# Side-chain swaps in a minibinder against TATA-box-binding protein

The target is TATA-box-binding protein from the TACK group of archaea.

Target sequence: MPQTKPIVSIENVVASASVDQRMDLNEITRKFADVEYHPDQFPGLVFRIKSPKTATLIFSSGKMVCTGAKSETMSRKAVKLVVQQLRKGGIKVKRCSCNYSEYCSLN

Starting binder sequence: EFHIWKLEMVDGEYLPLDEEALNFLLAVAAYMYEEGKKEMNFYAPYINSDGEEDTAYVIAVYDPDSDSYILDLFADNGDTSRLRARRVN

Backbone model:
């Protein structure tokens, strides 16, 4: 029996969502300090939030993939927060759809 | 759409991947699943053993026998890691 096992595994709820529009990833990069976008290395932009601690990949097609959340509820919250932050930062996001809520602020 | 995913080291660990690096790689595997992509080659950011920002070249391939994604990472210094991402029932 090994005395110490390397713990290189994670288990997370992954949420996929889409906004019904193209996304200008360069505009997002100009307006947000915490995003990572290096199109010569990876075609998606990485939008991180601290609570819940998650990473959301955003693609110019409008596809979004959020990982790092430990529950479905927190995953949904994280996606809503990313969209809210994008809008607060001046990014026009017309509609967000995910499995359970497509209209994060309709009411 | 929600799936539970697991990412784990297949053959020990060479690269010092922290939770942020692992979360990024897991998200890419999920993206491949959602798009039906069988292979992607890209660079992934990580913090190397000297505490510096670095990148690793990644070859990510869908393995239909296990219904999982194999990610092979290659650092500039020759270190490698192999990870497997899969959906958990």
């Amino acid at each position: 029996m090994p005395q110490t096992k390397p713990i290189v595994s994670i288990e997370n709820v992954v949420a996929s969502a889409s906004v019904d529009q193209r996304m200008d990833l360069n505009e997002i990069t100009r307006k947000f300090a915490d995003v990572e976008y290096h199109p010569d290395q990876f075609p998606g932009l990485v939008f991180r939030i601290k609570s819940p601690k998650t990473a959301t990949l955003i693609f110019s097609s409008g596809k979004m993939v959020c990982t790092g959340a430990k529950s479905e509820t927190m995953s949904r919250k994280a996606v809503k927060l990313v969209v809210q932050q994008l809008r607060k930062g001046g990014i026009k996001v017309k509609r967000c759809s995910c499995n359970y809520s497509e209209y994060c602020s309709l009411n | 759409e929600f799936h539970i995913w697991k990412l784990e080291m297949v053959d020990g660990e060479y690269l010092p991947l922290d939770e942020e690096a692992l979360n990024f790689l897991l998200a890419v595997a999920a993206y491949m699943y959602e798009e039906g992509k069988k292979e992607m080659n890209f660079y992934a950011p990580y913090i190397n053993s000297d505490g510096e920002e670095d990148t690793a070249y990644v070859i990510a391939v869908y393995d239909p026998d296990s219904d999982s994604y194999i990610l092979d990472l290659f650092a500039d210094n020759g270190d490698t890691s192999r990870l497997r991402a899969r959906r958990v029932n």

All structures and outcomes below are computational predictions, and none has been tested experimentally.

## 1. F42→I

Binder F42, in strand 2, rests against the target's own F42. The swap F42→I leaves predicted affinity about where it is. Isoleucine touches the same target ring, suggesting that this hydrophobic contact does not need an aromatic partner. The starting design remains the current lead.

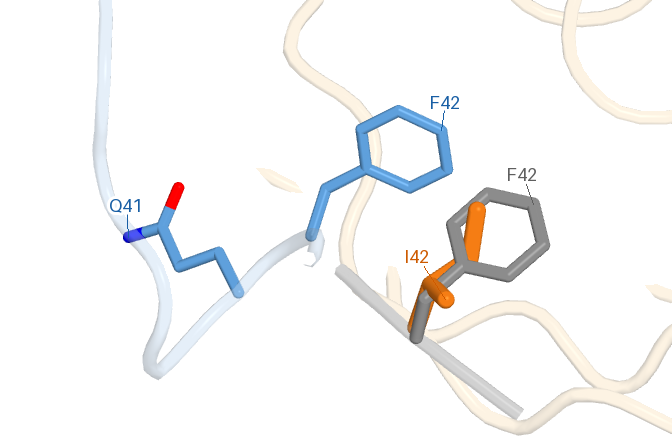
Binder F42→I near target Q41 and F42, with the old side chain in gray, the new one in orange and target residues in blue. Throughout, dashed lines are the polar contacts of just the one model drawn; some don't hold up in repeat predictions, and the text doesn't count them.

## 2. P45→A

Binder P45, also in strand 2, only grazes target E36. The P45→A variant shows no real gain or loss in modelled binding and is not carried forward. Alanine makes no lasting target contact, so the proline's light touch probably contributes little.

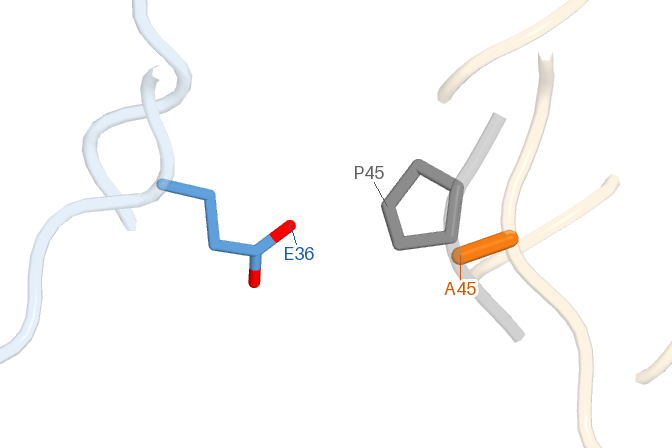
Binder P45→A near target E36.

## 3. E34→Y

In helix 1, binder E34 lies against target S16 and hydrogen-bonds to it. The binder with E34→Y is expected to bind about as avidly as the current lead, which is retained. Tyrosine still leans on S16 but forms no hydrogen bond. That bond may be dispensable, or the ring's packing may compensate for it.

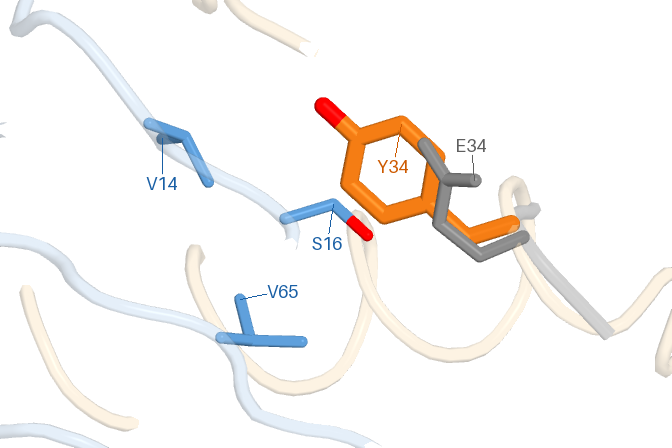
Binder E34→Y with target V14, S16 and V65.

## 4. K6→Y

Binder K6, in strand 1, brushes target S9, I10 and E11. In the prediction, K6→Y looks like neither a better nor a worse binder than the current lead, and it is set aside. Tyrosine settles against target S9, but covering this small polar residue apparently adds little.

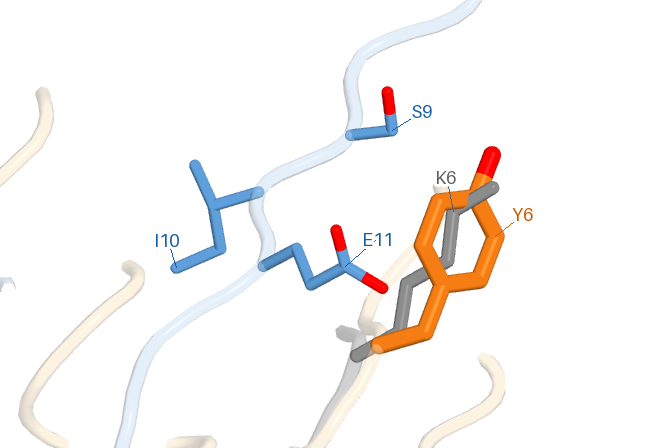
Binder K6→Y beside target S9, I10 and E11.

## 5. E1→S + A27→G

Binder E1 begins strand 1 and shares a backbone hydrogen bond with target S16, while A27 in helix 1 sits against target L57 and T67. The computed verdict on E1→S + A27→G is improved binding, and this design becomes the current lead.

Binder S1 preserves the backbone bond, and G27 only skims target L57, V65 and T67. Nearby, binder N23 gains a backbone hydrogen bond with target T67. Removing the alanine methyl group may let the helix settle more favorably on the target's sheet, but neither swap is tested alone, so neither can take the credit.

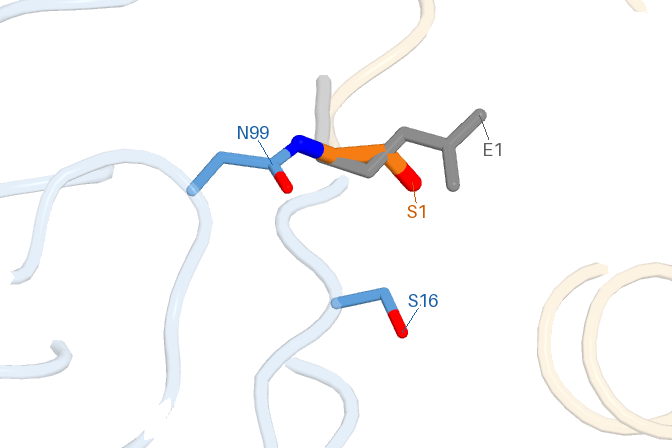
Binder E1→S with target S16 and N99.

## 6. F24→R

Binder F24 extends from helix 1 onto a hydrophobic patch formed by target F42, V46 and L57. Relative to the current lead, F24→R weakens the predicted association and is dropped.

Arginine forms a salt bridge with target E36 but lies near the like-charged target R48. Elsewhere, binder S1 gains hydrogen bonding to target S16, and binder E20 pairs with R48. Binder F2 and L26 lose their packing against target A15 and I10, respectively, and binder N23 loses its bond with target T67. The new polar contacts probably cannot repay the loss of hydrophobic packing.

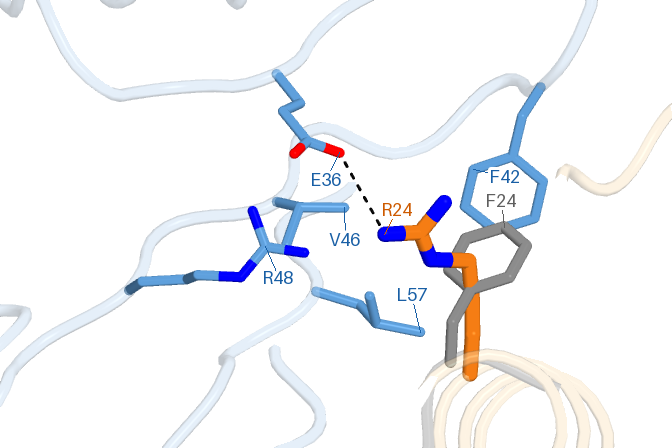
Binder F24→R among target E36, F42, V46, R48 and L57.

## 7. E35→K

Binder E35, in helix 1, forms a salt bridge with target K63. The swap E35→K lowers predicted affinity and is not kept. Lysine finds no stable partner, and binder Y31 loses contact with target V65. The likely cause is the charge reversal, which removes an attraction and leaves a positive residue in the neighborhood of K63.

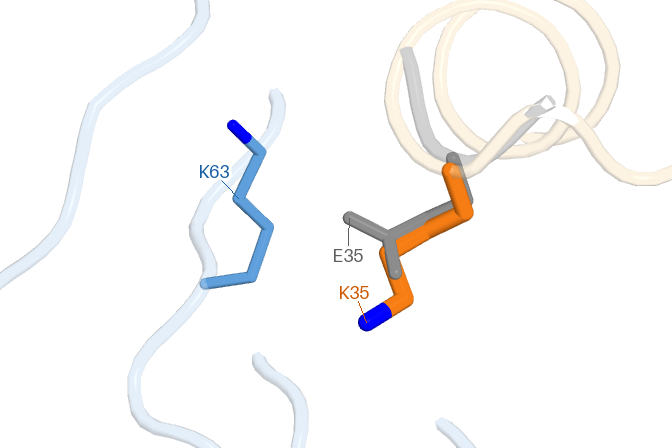
Binder E35→K near target K63.

## 8. L7→V + L26→W

Binder L7, in strand 1, meets target I10 through both packing and a backbone hydrogen bond. Binder L26, in helix 1, contacts target I10 and V14. The L7→V + L26→W variant is predicted to bind far worse and is discarded.

Valine loses both interactions with I10 and merely brushes target I7 and V8, while tryptophan lies against target N12. Binder F2, L22 and Y31 also lose contact with target A15, I10 and K63, respectively. The bulky indole may crowd the interface, or the shorter valine may fail to anchor the strand; this design cannot separate the two effects.

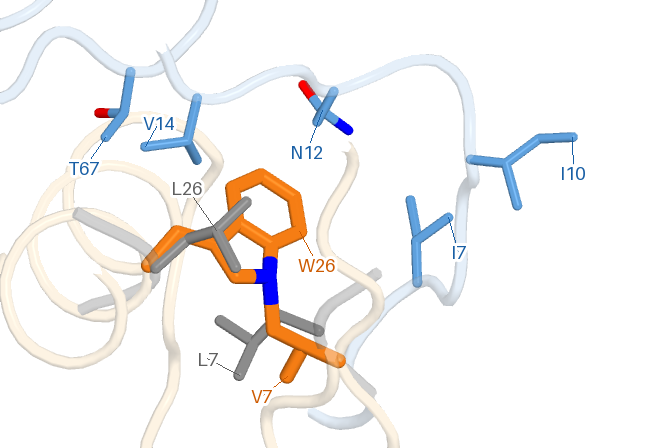
Binder L7→V + L26→W with target I7, I10, N12, V14 and T67.

## 9. H3→Q

Binder H3, in strand 1, pairs with target V14 through a backbone hydrogen bond. With H3→Q, the binder is expected to hold the target about as tightly as the current lead, which stays in place. Glutamine keeps the bond, although binder A30 no longer rests on V14. The tolerance plausibly reflects an interaction made by the main chain.

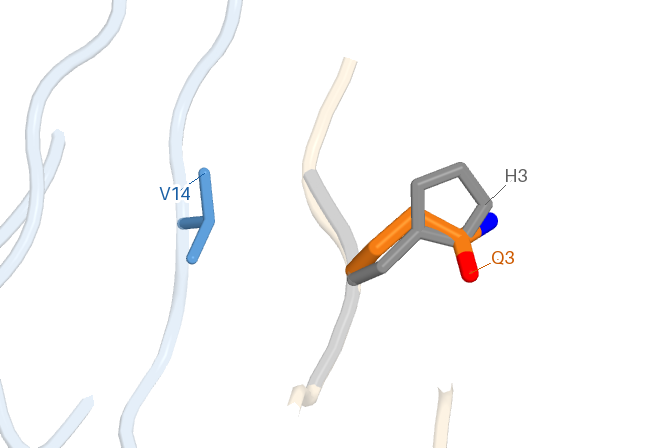
Binder H3→Q beside target V14.

## 10. T55→V

Binder T55, in strand 3, makes only glancing contact with target Q41. As modelled, T55→V looks no better and no worse than the current lead and is not adopted. Valine, similar in shape, touches Q41 just as lightly, suggesting that the threonine hydroxyl matters little here.

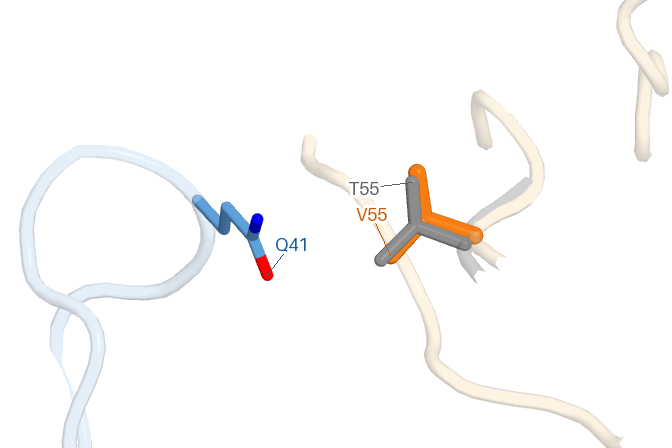
Binder T55→V near target Q41.

## 11. E13→N

Binder E13 lies in the loop after strand 1 and has no persistent contact with the target. For E13→N, the predicted verdict is improved binding, and the swap joins the current lead. Asparagine has no persistent partner either, so the contacts do not explain the gain. An effect on loop conformation or overall charge is possible.

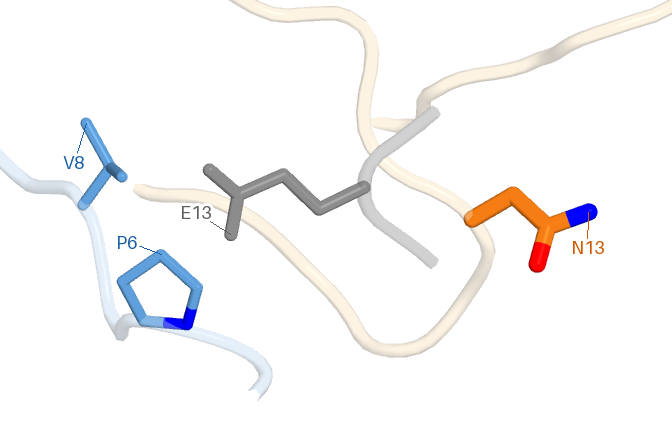
Binder E13→N with target P6 and V8.

## 12. Y31→V

In the current lead, binder Y31 projects from helix 1 onto target F59. Relative to that design, Y31→V greatly weakens the computed association and is rejected.

Valine touches target F59 and V65, and binder M40 gains a contact with target F42, so the pattern of contacts alone does not account for so large a loss. A small β-branched side chain may be a poor substitute for the broad aromatic ring, and valine is also less suited to a helix.

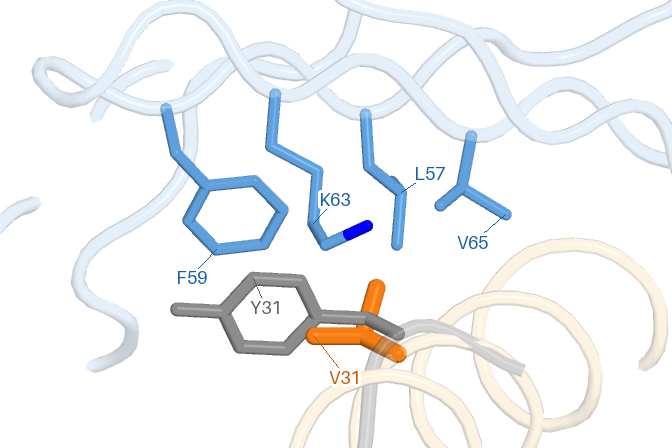
Binder Y31→V among target L57, F59, K63 and V65.

## 13. Y14→L

Binder Y14, a loop residue, lies against target K5. The swap Y14→L leaves predicted affinity essentially as it is, and the current lead keeps its tyrosine. Leucine makes no sustained target contact, which suggests that the interaction with K5 is peripheral.

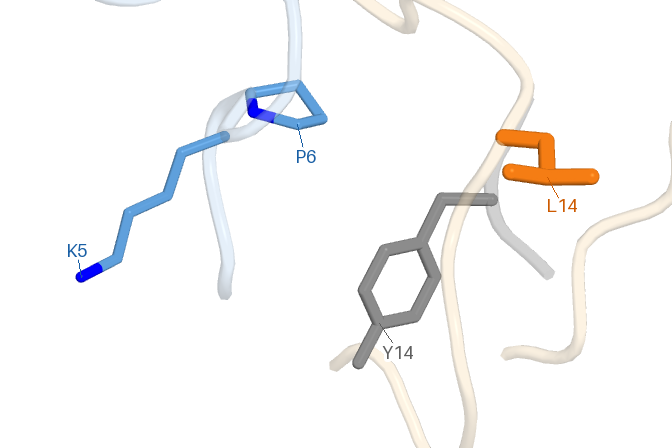
Binder Y14→L near target K5 and P6.

## 14. E20→R

Binder E20, in helix 1, lightly touches target R48. The E20→R variant binds worse in the prediction and is dropped. Arginine forms a salt bridge with target E36 but also presses against R48, and binder E19 loses its salt bridge with target K70. As at binder position 24, placing a positive charge beside R48 probably works against any benefit from reaching E36.

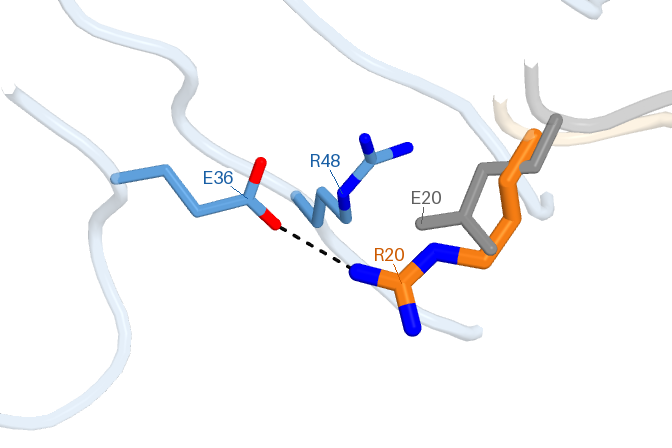
Binder E20→R with target E36 and R48.

## 15. N23→L

Binder N23, in helix 1, hydrogen-bonds to target N12 and has a backbone hydrogen bond with target T67. The binder with N23→L is expected to bind more avidly than the current lead and replaces it.

Leucine gives up both bonds and nestles against target T67 and G68. The salt bridge between binder E19 and target K70 is also lost. Burying a nonpolar side chain here may be worth more than the hydrogen bonds, whose benefit is partly spent on stripping water from the polar groups.

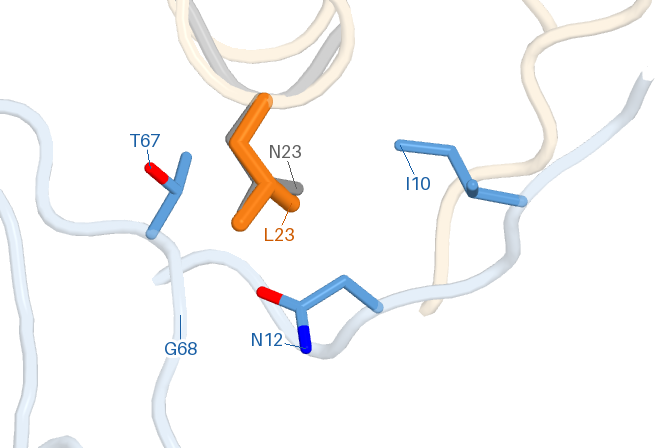
Binder N23→L with target I10, N12, T67 and G68.

## 16. L26→P

Binder L26 now reaches from helix 1 to target I10, V14 and T67. In the model, L26→P looks like a worse binder than the current lead and is not retained. Proline only grazes target N12 and T67, while binder Y14 and L23 lose contact with target K5 and T67, respectively. Proline lacks both leucine's reach and a backbone amide hydrogen, so it probably reduces packing and disturbs the helix.

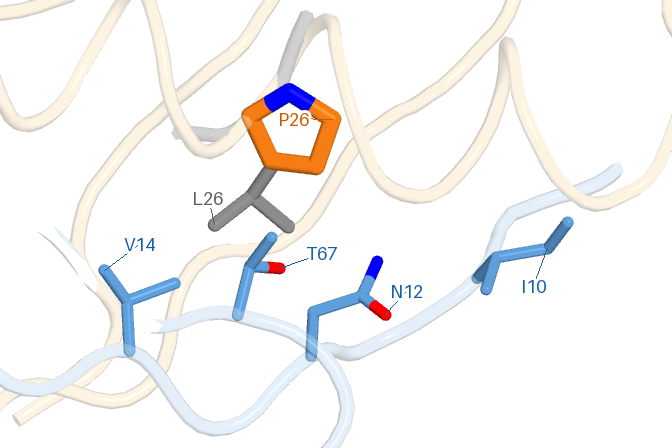
Binder L26→P with target I10, N12, V14 and T67.

## 17. L7→Q + L23→F

Binder L7 rests on target I10 and bonds to its backbone, while binder L23 lies over target T67 and G68. The computed verdict on L7→Q + L23→F is sharply reduced binding, and the current lead stands.

Glutamine preserves both interactions with I10. Phenylalanine contacts target K53, T54 and G68 and has a backbone hydrogen bond with T67. Binder S1 gains a hydrogen bond to target S16, but binder Y14 and L26 part from target K5 and I10, respectively. A polar amide may be unfavorable beside I10, or the larger ring may displace the helix. Neither swap is isolated.

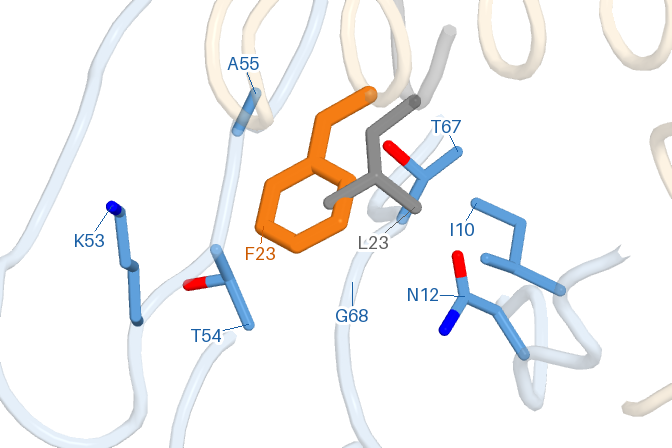
Binder L23→F among target I10, N12, K53, T54, A55, T67 and G68.

## The best design and what the target favors

The best design is that of step 15, carrying E1→S + A27→G + E13→N + N23→L. It is predicted to bind far better than the starting design, and its interface is modelled with confidence.

Final binder sequence: SFHIWKLEMVDGNYLPLDEEALLFLLGVAAYMYEEGKKEMNFYAPYINSDGEEDTAYVIAVYDPDSDSYILDLFADNGDTSRLRARRVN

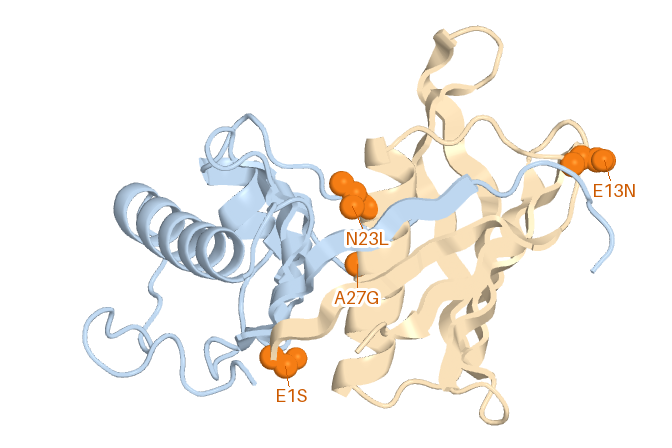
The final complex, with the target in pale blue, the binder in pale orange and side chains that differ from the start as orange spheres.

The predictions favor a binder that pairs a strand with the target's backbone and lays a largely hydrophobic helix across its sheet. Binder positions 1, 3, 5, 7 and 9 hydrogen-bond along target V8 to S16, with binder F2 wedged between that strand and a target helix. Binder Y43 adds a backbone bond with target Q41.

On the binder's helix, the preferred residues are leucine at 23 over target T67 and G68, phenylalanine at 24 on target F42, V46 and L57, leucine at 26 against target I10 and V14, and tyrosine at 31 on target F59. Glutamate at 35 complements target K63. Glycine at binder position 27 is favored together with serine at 1, and asparagine at 13 helps without an evident contact. Binder L7 is best left in place, although the evidence comes only from paired swaps.

The predictions disfavor positive charges at binder positions 20, 24 and 35, proline at 26 and valine at 31. Large aromatic residues at 23 or 26 are suspect, though each appears only alongside a swap at 7. The swaps tried at binder positions 3, 6, 14, 34, 42, 45 and 55 make little difference to predicted binding.